# A nanobody against a Bacillaceae DUF3168 protein

The binder covers a mixed surface on a DUF3168 domain-containing protein from Bacillaceae. Helical segments near the target's N terminus present aromatic, aliphatic and polar side chains, and the site continues across another helical stretch to a strand near the C terminus. All structures and binding outcomes here are computational estimates, and none has been measured.

Target sequence: MSEVKGLYDIDSLDIAYQLLINNEELMGLAGSPDKVFKYHVPEEHREKSPIIRLHPISELPTEYADNQQLGWDCILQIDVWDSQNARKIALKINELMKTIDFKQSTPTYEFDEETYLIRDGRRYRGTILADKDLQE

Starting nanobody: QVQLQESGGGSVQAGGSLRLSCVASGSILVLIAMDWYRQAPGKQRELVAGINFDGKIGYGDFVKGRFTISRDNAKNTVYLQMDSLKPEDTAVYYCAAVVLPGGRYIDRYWGHGTQVTVSS

Numbering runs sequentially along each chain and follows no antibody scheme. At the start, the binder's CDR1 lies against target Y8, I10, Q18 and L19, and CDR2 meets L7, D14 and Q18. CDR3 reaches T99 and pairs its backbone with L129 in the strand. Each candidate carries one or two swaps and is compared with the parent sequence, the best design up to that point.

## The helical face and the strand

The first candidate swaps F to K at position 53 in CDR2 and Y to E at position 105 in CDR3, and its predicted binding is about the same. K53 trades the ring's contacts with target D14 and Q18 for a salt bridge to D14. E105 gives up contact with target L129 and hydrogen bonds to Q69. The polar gains may offset the lost packing, and neither swap is kept.

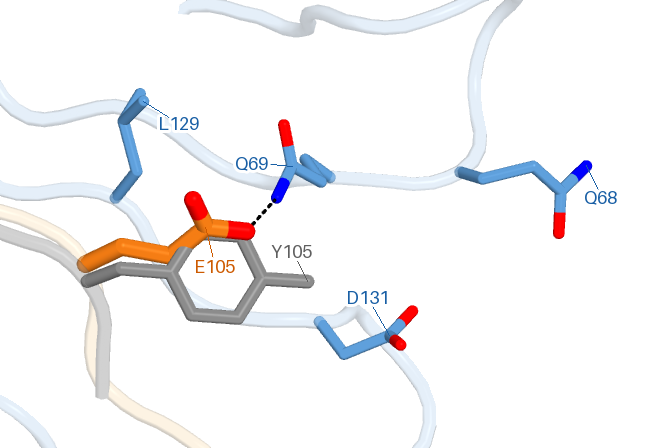
Y to E at position 105 beside target Q69, L129 and D131, with the old side chain in gray, the new one in orange and target residues in blue. Dashes in these pictures mark polar contacts in a single prediction; the text counts only contacts that most of the models share.

Swapping R to P at position 104 in CDR3 leaves the ranking essentially level. Side-chain contact moves from target T127 to D101, while the backbone hydrogen bond with L129 survives. Proline has no amide hydrogen to donate, so the bond presumably uses its carbonyl. The parent sequence stays.

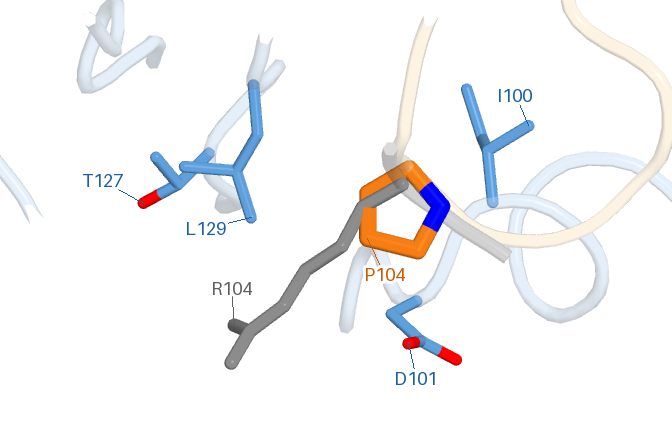
R to P at position 104, with target D101, T127 and L129.

G to I at position 58 in CDR2 also makes little predicted difference. Glycine only grazes target E3, V4 and L7, whereas isoleucine rests against L7. However, binder L47 loses target V4, and binder K56 loses G6 and L7. The added bulk seems merely to redistribute contact, and it is not retained.

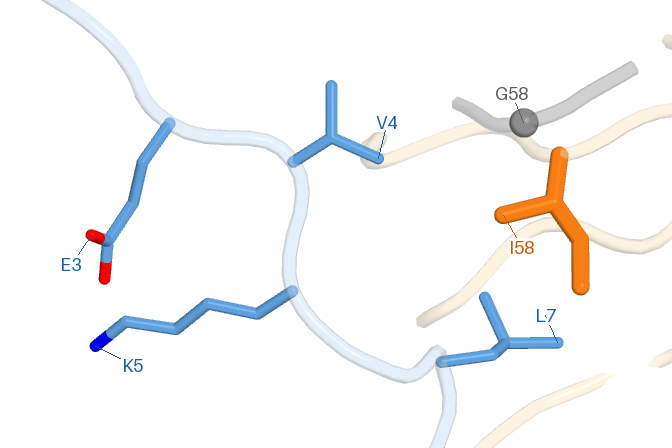
G to I at position 58, with target E3, V4 and L7.

Combining I to S at position 57 in CDR2 with D to E at position 107 in CDR3 ranks about even with the parent sequence. Serine loses a faint contact with target L7, and binder N52 and K56 lose L7 too. Glutamate no longer sits close to the like charge of target D131, but finds no steady partner. Any electrostatic relief may be cancelled by the lost packing, and neither swap stays.

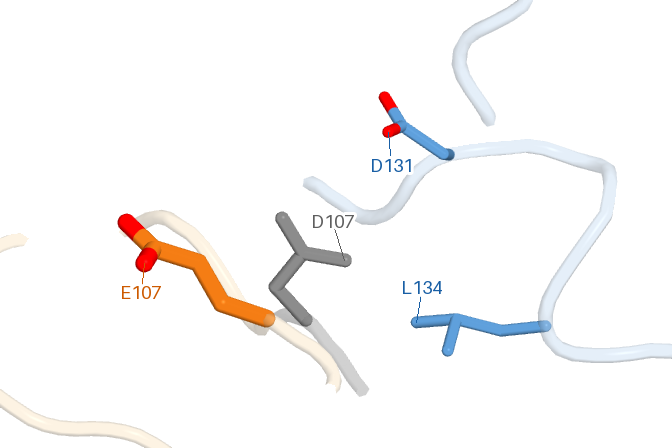
D to E at position 107, with target D131 and L134.

V to A at position 98 in CDR3, together with R to P at position 104, is predicted to bind far worse. In the parent sequence, V98 touches target Y8 and L134, and R104 lies along the strand. The candidate cannot be placed reliably on the target, so there are no new contacts to interpret. Since the proline alone is neutral, suspicion falls on the alanine or on the combination. Both are dropped.

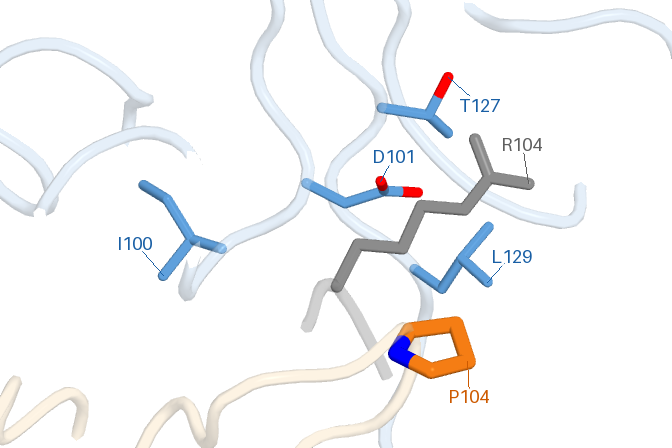
R to P at position 104, with target I100, D101, T127 and L129.

## Around target D14, T99 and Y8

D to N at position 54 in CDR2 is predicted to improve binding. The aspartate sits close to target D14, placing two negative charges together. Asparagine is nearly the same size, but its neutral amide can donate a hydrogen bond, and it forms one with D14. Turning repulsion into attraction is the likely benefit, and this candidate becomes the parent sequence.

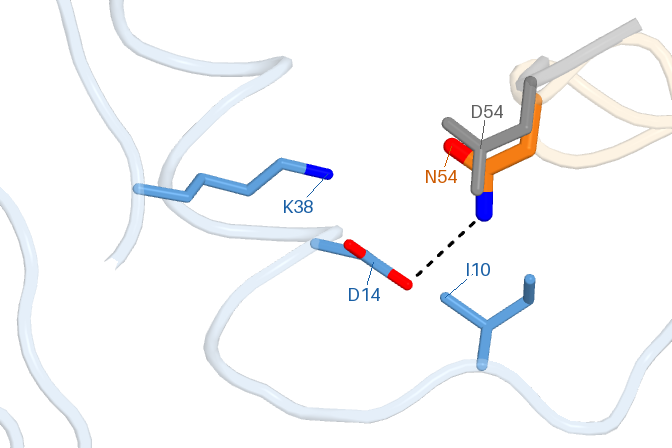
D to N at position 54, with target I10, D14 and K38.

F to L at position 53, paired with R to P at position 104, leaves predicted binding about unchanged. Leucine covers the same target residues as phenylalanine, namely I10, D14 and Q18, so an aromatic ring appears unnecessary here. Proline exchanges side-chain contacts with target T127, I128 and L129 for one with D101, again preserving the backbone bond. Neither is adopted.

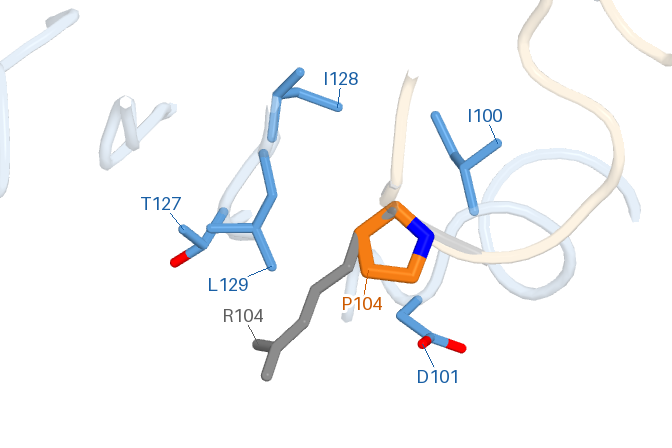
R to P at position 104, with target D101, T127, I128 and L129.

G to A at position 103 in CDR3 is expected to hurt. Glycine makes a backbone hydrogen bond with target T99, while alanine only brushes T99 and I100. Binder L29 also loses T99, and a new salt bridge from binder R104 to target D101 does not make up the difference. Even a methyl group may crowd this approach or disfavor the backbone angles it needs, so glycine stays.

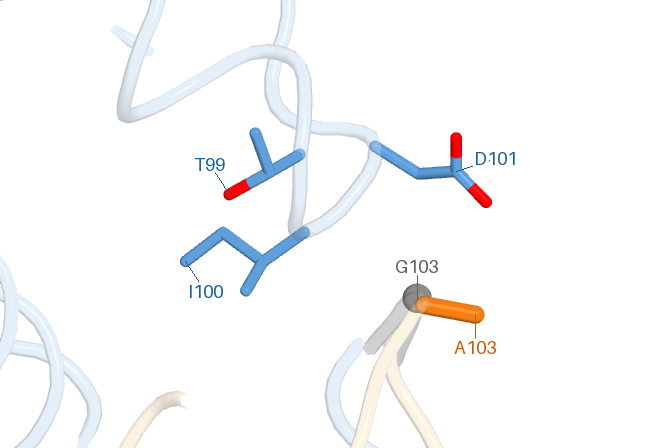
G to A at position 103, with target T99, I100 and D101.

The candidate with F to L at position 53 and V to A at position 98 ranks higher. L53 keeps target I10, D14 and Q18 and adds a hydrogen bond from its backbone to Q18. A98 holds target Y8 but releases L134. Nearby, binder I32 gains target I15 and binder N52 gains I10, suggesting that smaller side chains let the loops settle closer. Neither swap can be credited alone, though alanine at 98 is evidently tolerated in this setting. Both enter the parent sequence.

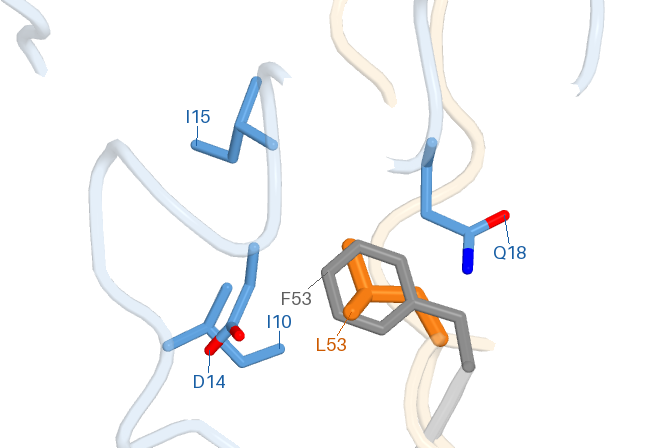
F to L at position 53, with target I10, D14, I15 and Q18.

## CDR3 along the strand

Predicted binding is much weaker with L to F at position 100 and I to V at position 106, both in CDR3. F100 retains the leucine's contact with target I100 and adds I15. V106 still touches target L134, but loses I128 and the backbone hydrogen bond with L129. Disrupted strand pairing is a plausible cause, whether it comes from the shorter valine or from the ring displacing the loop. The candidate is set aside.

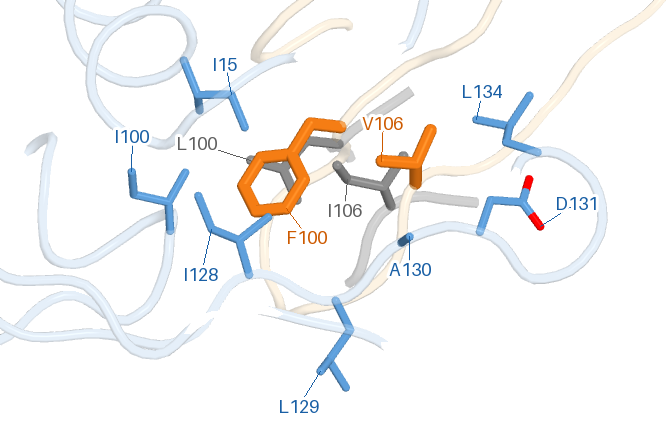
I to V at position 106 and L to F at position 100, with target I15, I100, I128, L129 and L134.

On the current parent sequence, R to P at position 104 alone ranks about the same. The side chain leaves target T127 and L129 for D101, and the backbone bond to L129 holds. That bond appears to matter more than the side chain here. Arginine remains in place.

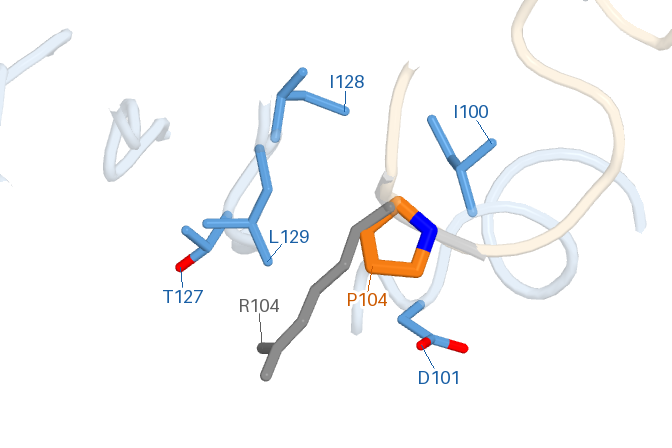
R to P at position 104, with target D101, T127 and L129.

Y to L at position 105 with R to F at position 108, both in CDR3, is predicted to impair binding. Leucine touches target L129 and A130 but cannot reproduce the tyrosine's hydrogen bond to Q69. Phenylalanine rests on target L134, giving up the arginine's hydrogen bonds to Y8 and the L134 backbone. Binder Y37 gains a hold on target V4, while N52, K56 and D61 lose contacts with the N-terminal segment. Hydrophobic contact seems a poor substitute for the lost bonds, although the two swaps cannot be separated. Neither is kept.

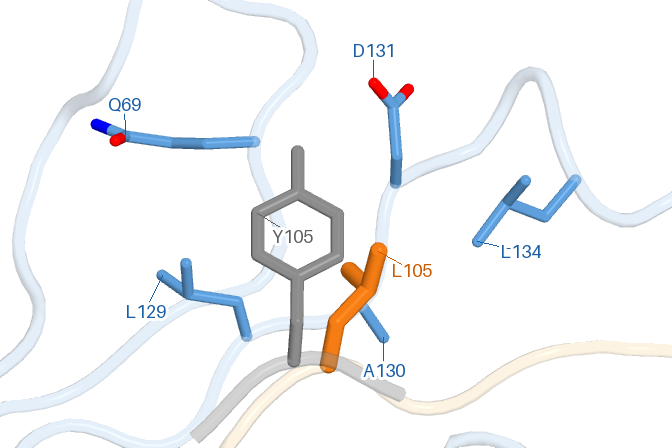
Y to L at position 105, with target Q69, L129, A130 and D131.

I to T at position 51 in CDR2 plus R to N at position 104 has no clear effect on predicted binding. Either residue at 51 only skims target L7. N104 keeps the L129 backbone bond, touches target D101 and T127, and hydrogen bonds to the T127 backbone. Binder Y105 gains a bond to the backbone of target D131, while binder L53 loses packing against Q18. The extra hydrogen bonds bring no evident net gain, and the parent sequence stands.

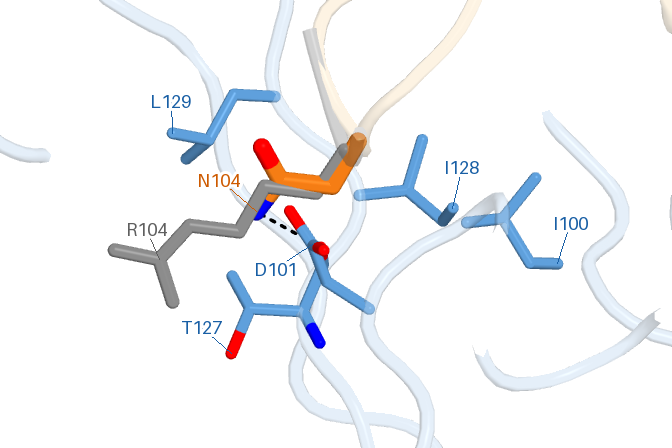
R to N at position 104, with target D101, T127 and L129.

## The loops near target T99, Q18 and D131

Y to K at position 59 in CDR2 with G to T at position 103 ranks lower. Position 59 has no consistent target contact before or after. Threonine at 103, like alanine, loses the backbone bond with target T99, and binder L29 again loses T99. The repeated pattern points to the loss of glycine as the likely cause. Both swaps are discarded.

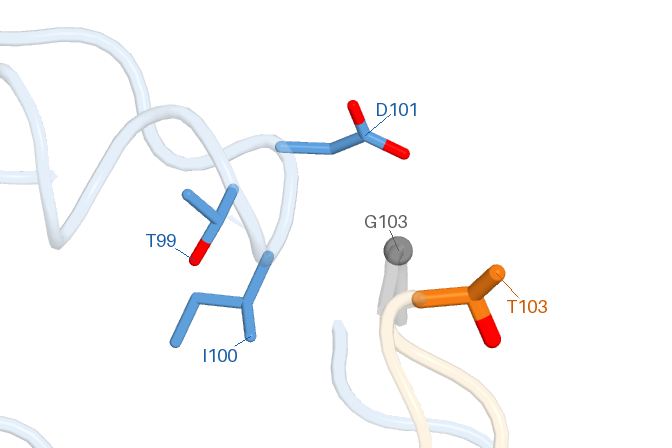
G to T at position 103, with target T99, I100 and D101.

L to Y at position 29 in CDR1, with L back to F at position 53, is predicted to bind worse. Y29 meets target L19 and T99 just as leucine does. F53 gains target I15 but loses I10 and the backbone bond to Q18, and binder N52 loses I10 as well. This fits the idea that leucine seats CDR2 more snugly in this parent sequence, but the tyrosine may share the cost. Both leucines stay.

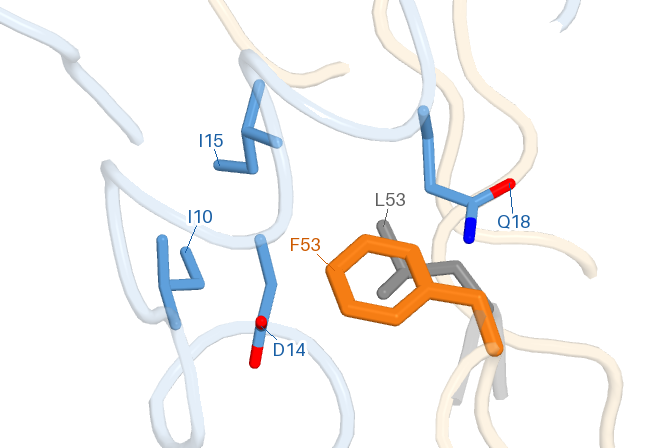
L to F at position 53, with target I10, D14, I15 and Q18.

With R to P at position 104 and D to H at position 107, predicted binding is stronger. Proline again moves to target D101 and keeps the L129 backbone bond, while binder L100 shifts from target I100 to I15. Proline alone is neutral on this same parent sequence, which points to histidine, by itself or together with proline. Neither residue at 107 contacts the target steadily, so the contacts do not explain the gain. Removing negative charge in the vicinity of target D131 is one possibility. Both swaps are carried forward.

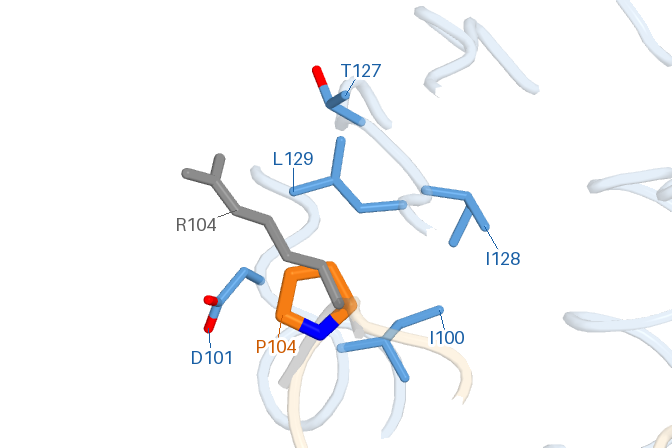
R to P at position 104, with target D101, T127 and L129.

## The whole interface

That last candidate is the best overall. It ranks far higher than the start and has a confidently predicted interface. It carries F to L at position 53, D to N at 54, V to A at 98, R to P at 104 and D to H at 107. Notably, it includes the A98 and P104 pair that ranks far lower on the starting sequence, so the effect of a swap can depend on the rest of the design.

Final nanobody: QVQLQESGGGSVQAGGSLRLSCVASGSILVLIAMDWYRQAPGKQRELVAGINLNGKIGYGDFVKGRFTISRDNAKNTVYLQMDSLKPEDTAVYYCAAAVLPGGPYIHRYWGHGTQVTVSS

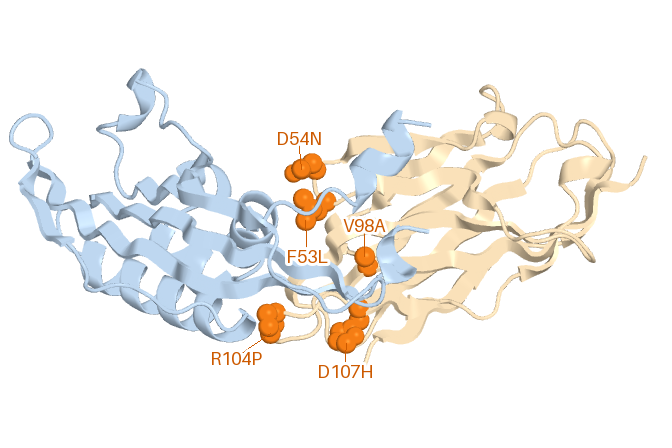
The final complex, with the target in pale blue, the binder in pale orange and side chains that differ from the start as orange spheres.

The predictions favor a CDR3 held by backbone hydrogen bonds, from binder position 103 to target T99 and from 104 and 106 to target L129. That means glycine at 103 and probably isoleucine at 106, next to target I128 and L134, while 104 accepts arginine, asparagine or proline. Side chains able to hydrogen bond appear to suit 105 and 108, where tyrosine reaches target Q69 and D131 and arginine reaches the L134 backbone. Histidine at 107 is favored alongside P104.

On the helical face, the predictions favor a neutral hydrogen-bond donor at 54 opposite target D14, and leucine at 53 together with alanine at 98. Binder A33, D35 and A98 surround target Y8, while L29, V30, I32, L47, N52 and K56 supply further packing, though none of these is varied alone. The main things to avoid are a negative charge facing target D14, a side chain at binder position 103, hydrophobic replacements at both 105 and 108, and changes that pull CDR3 off the target's strand.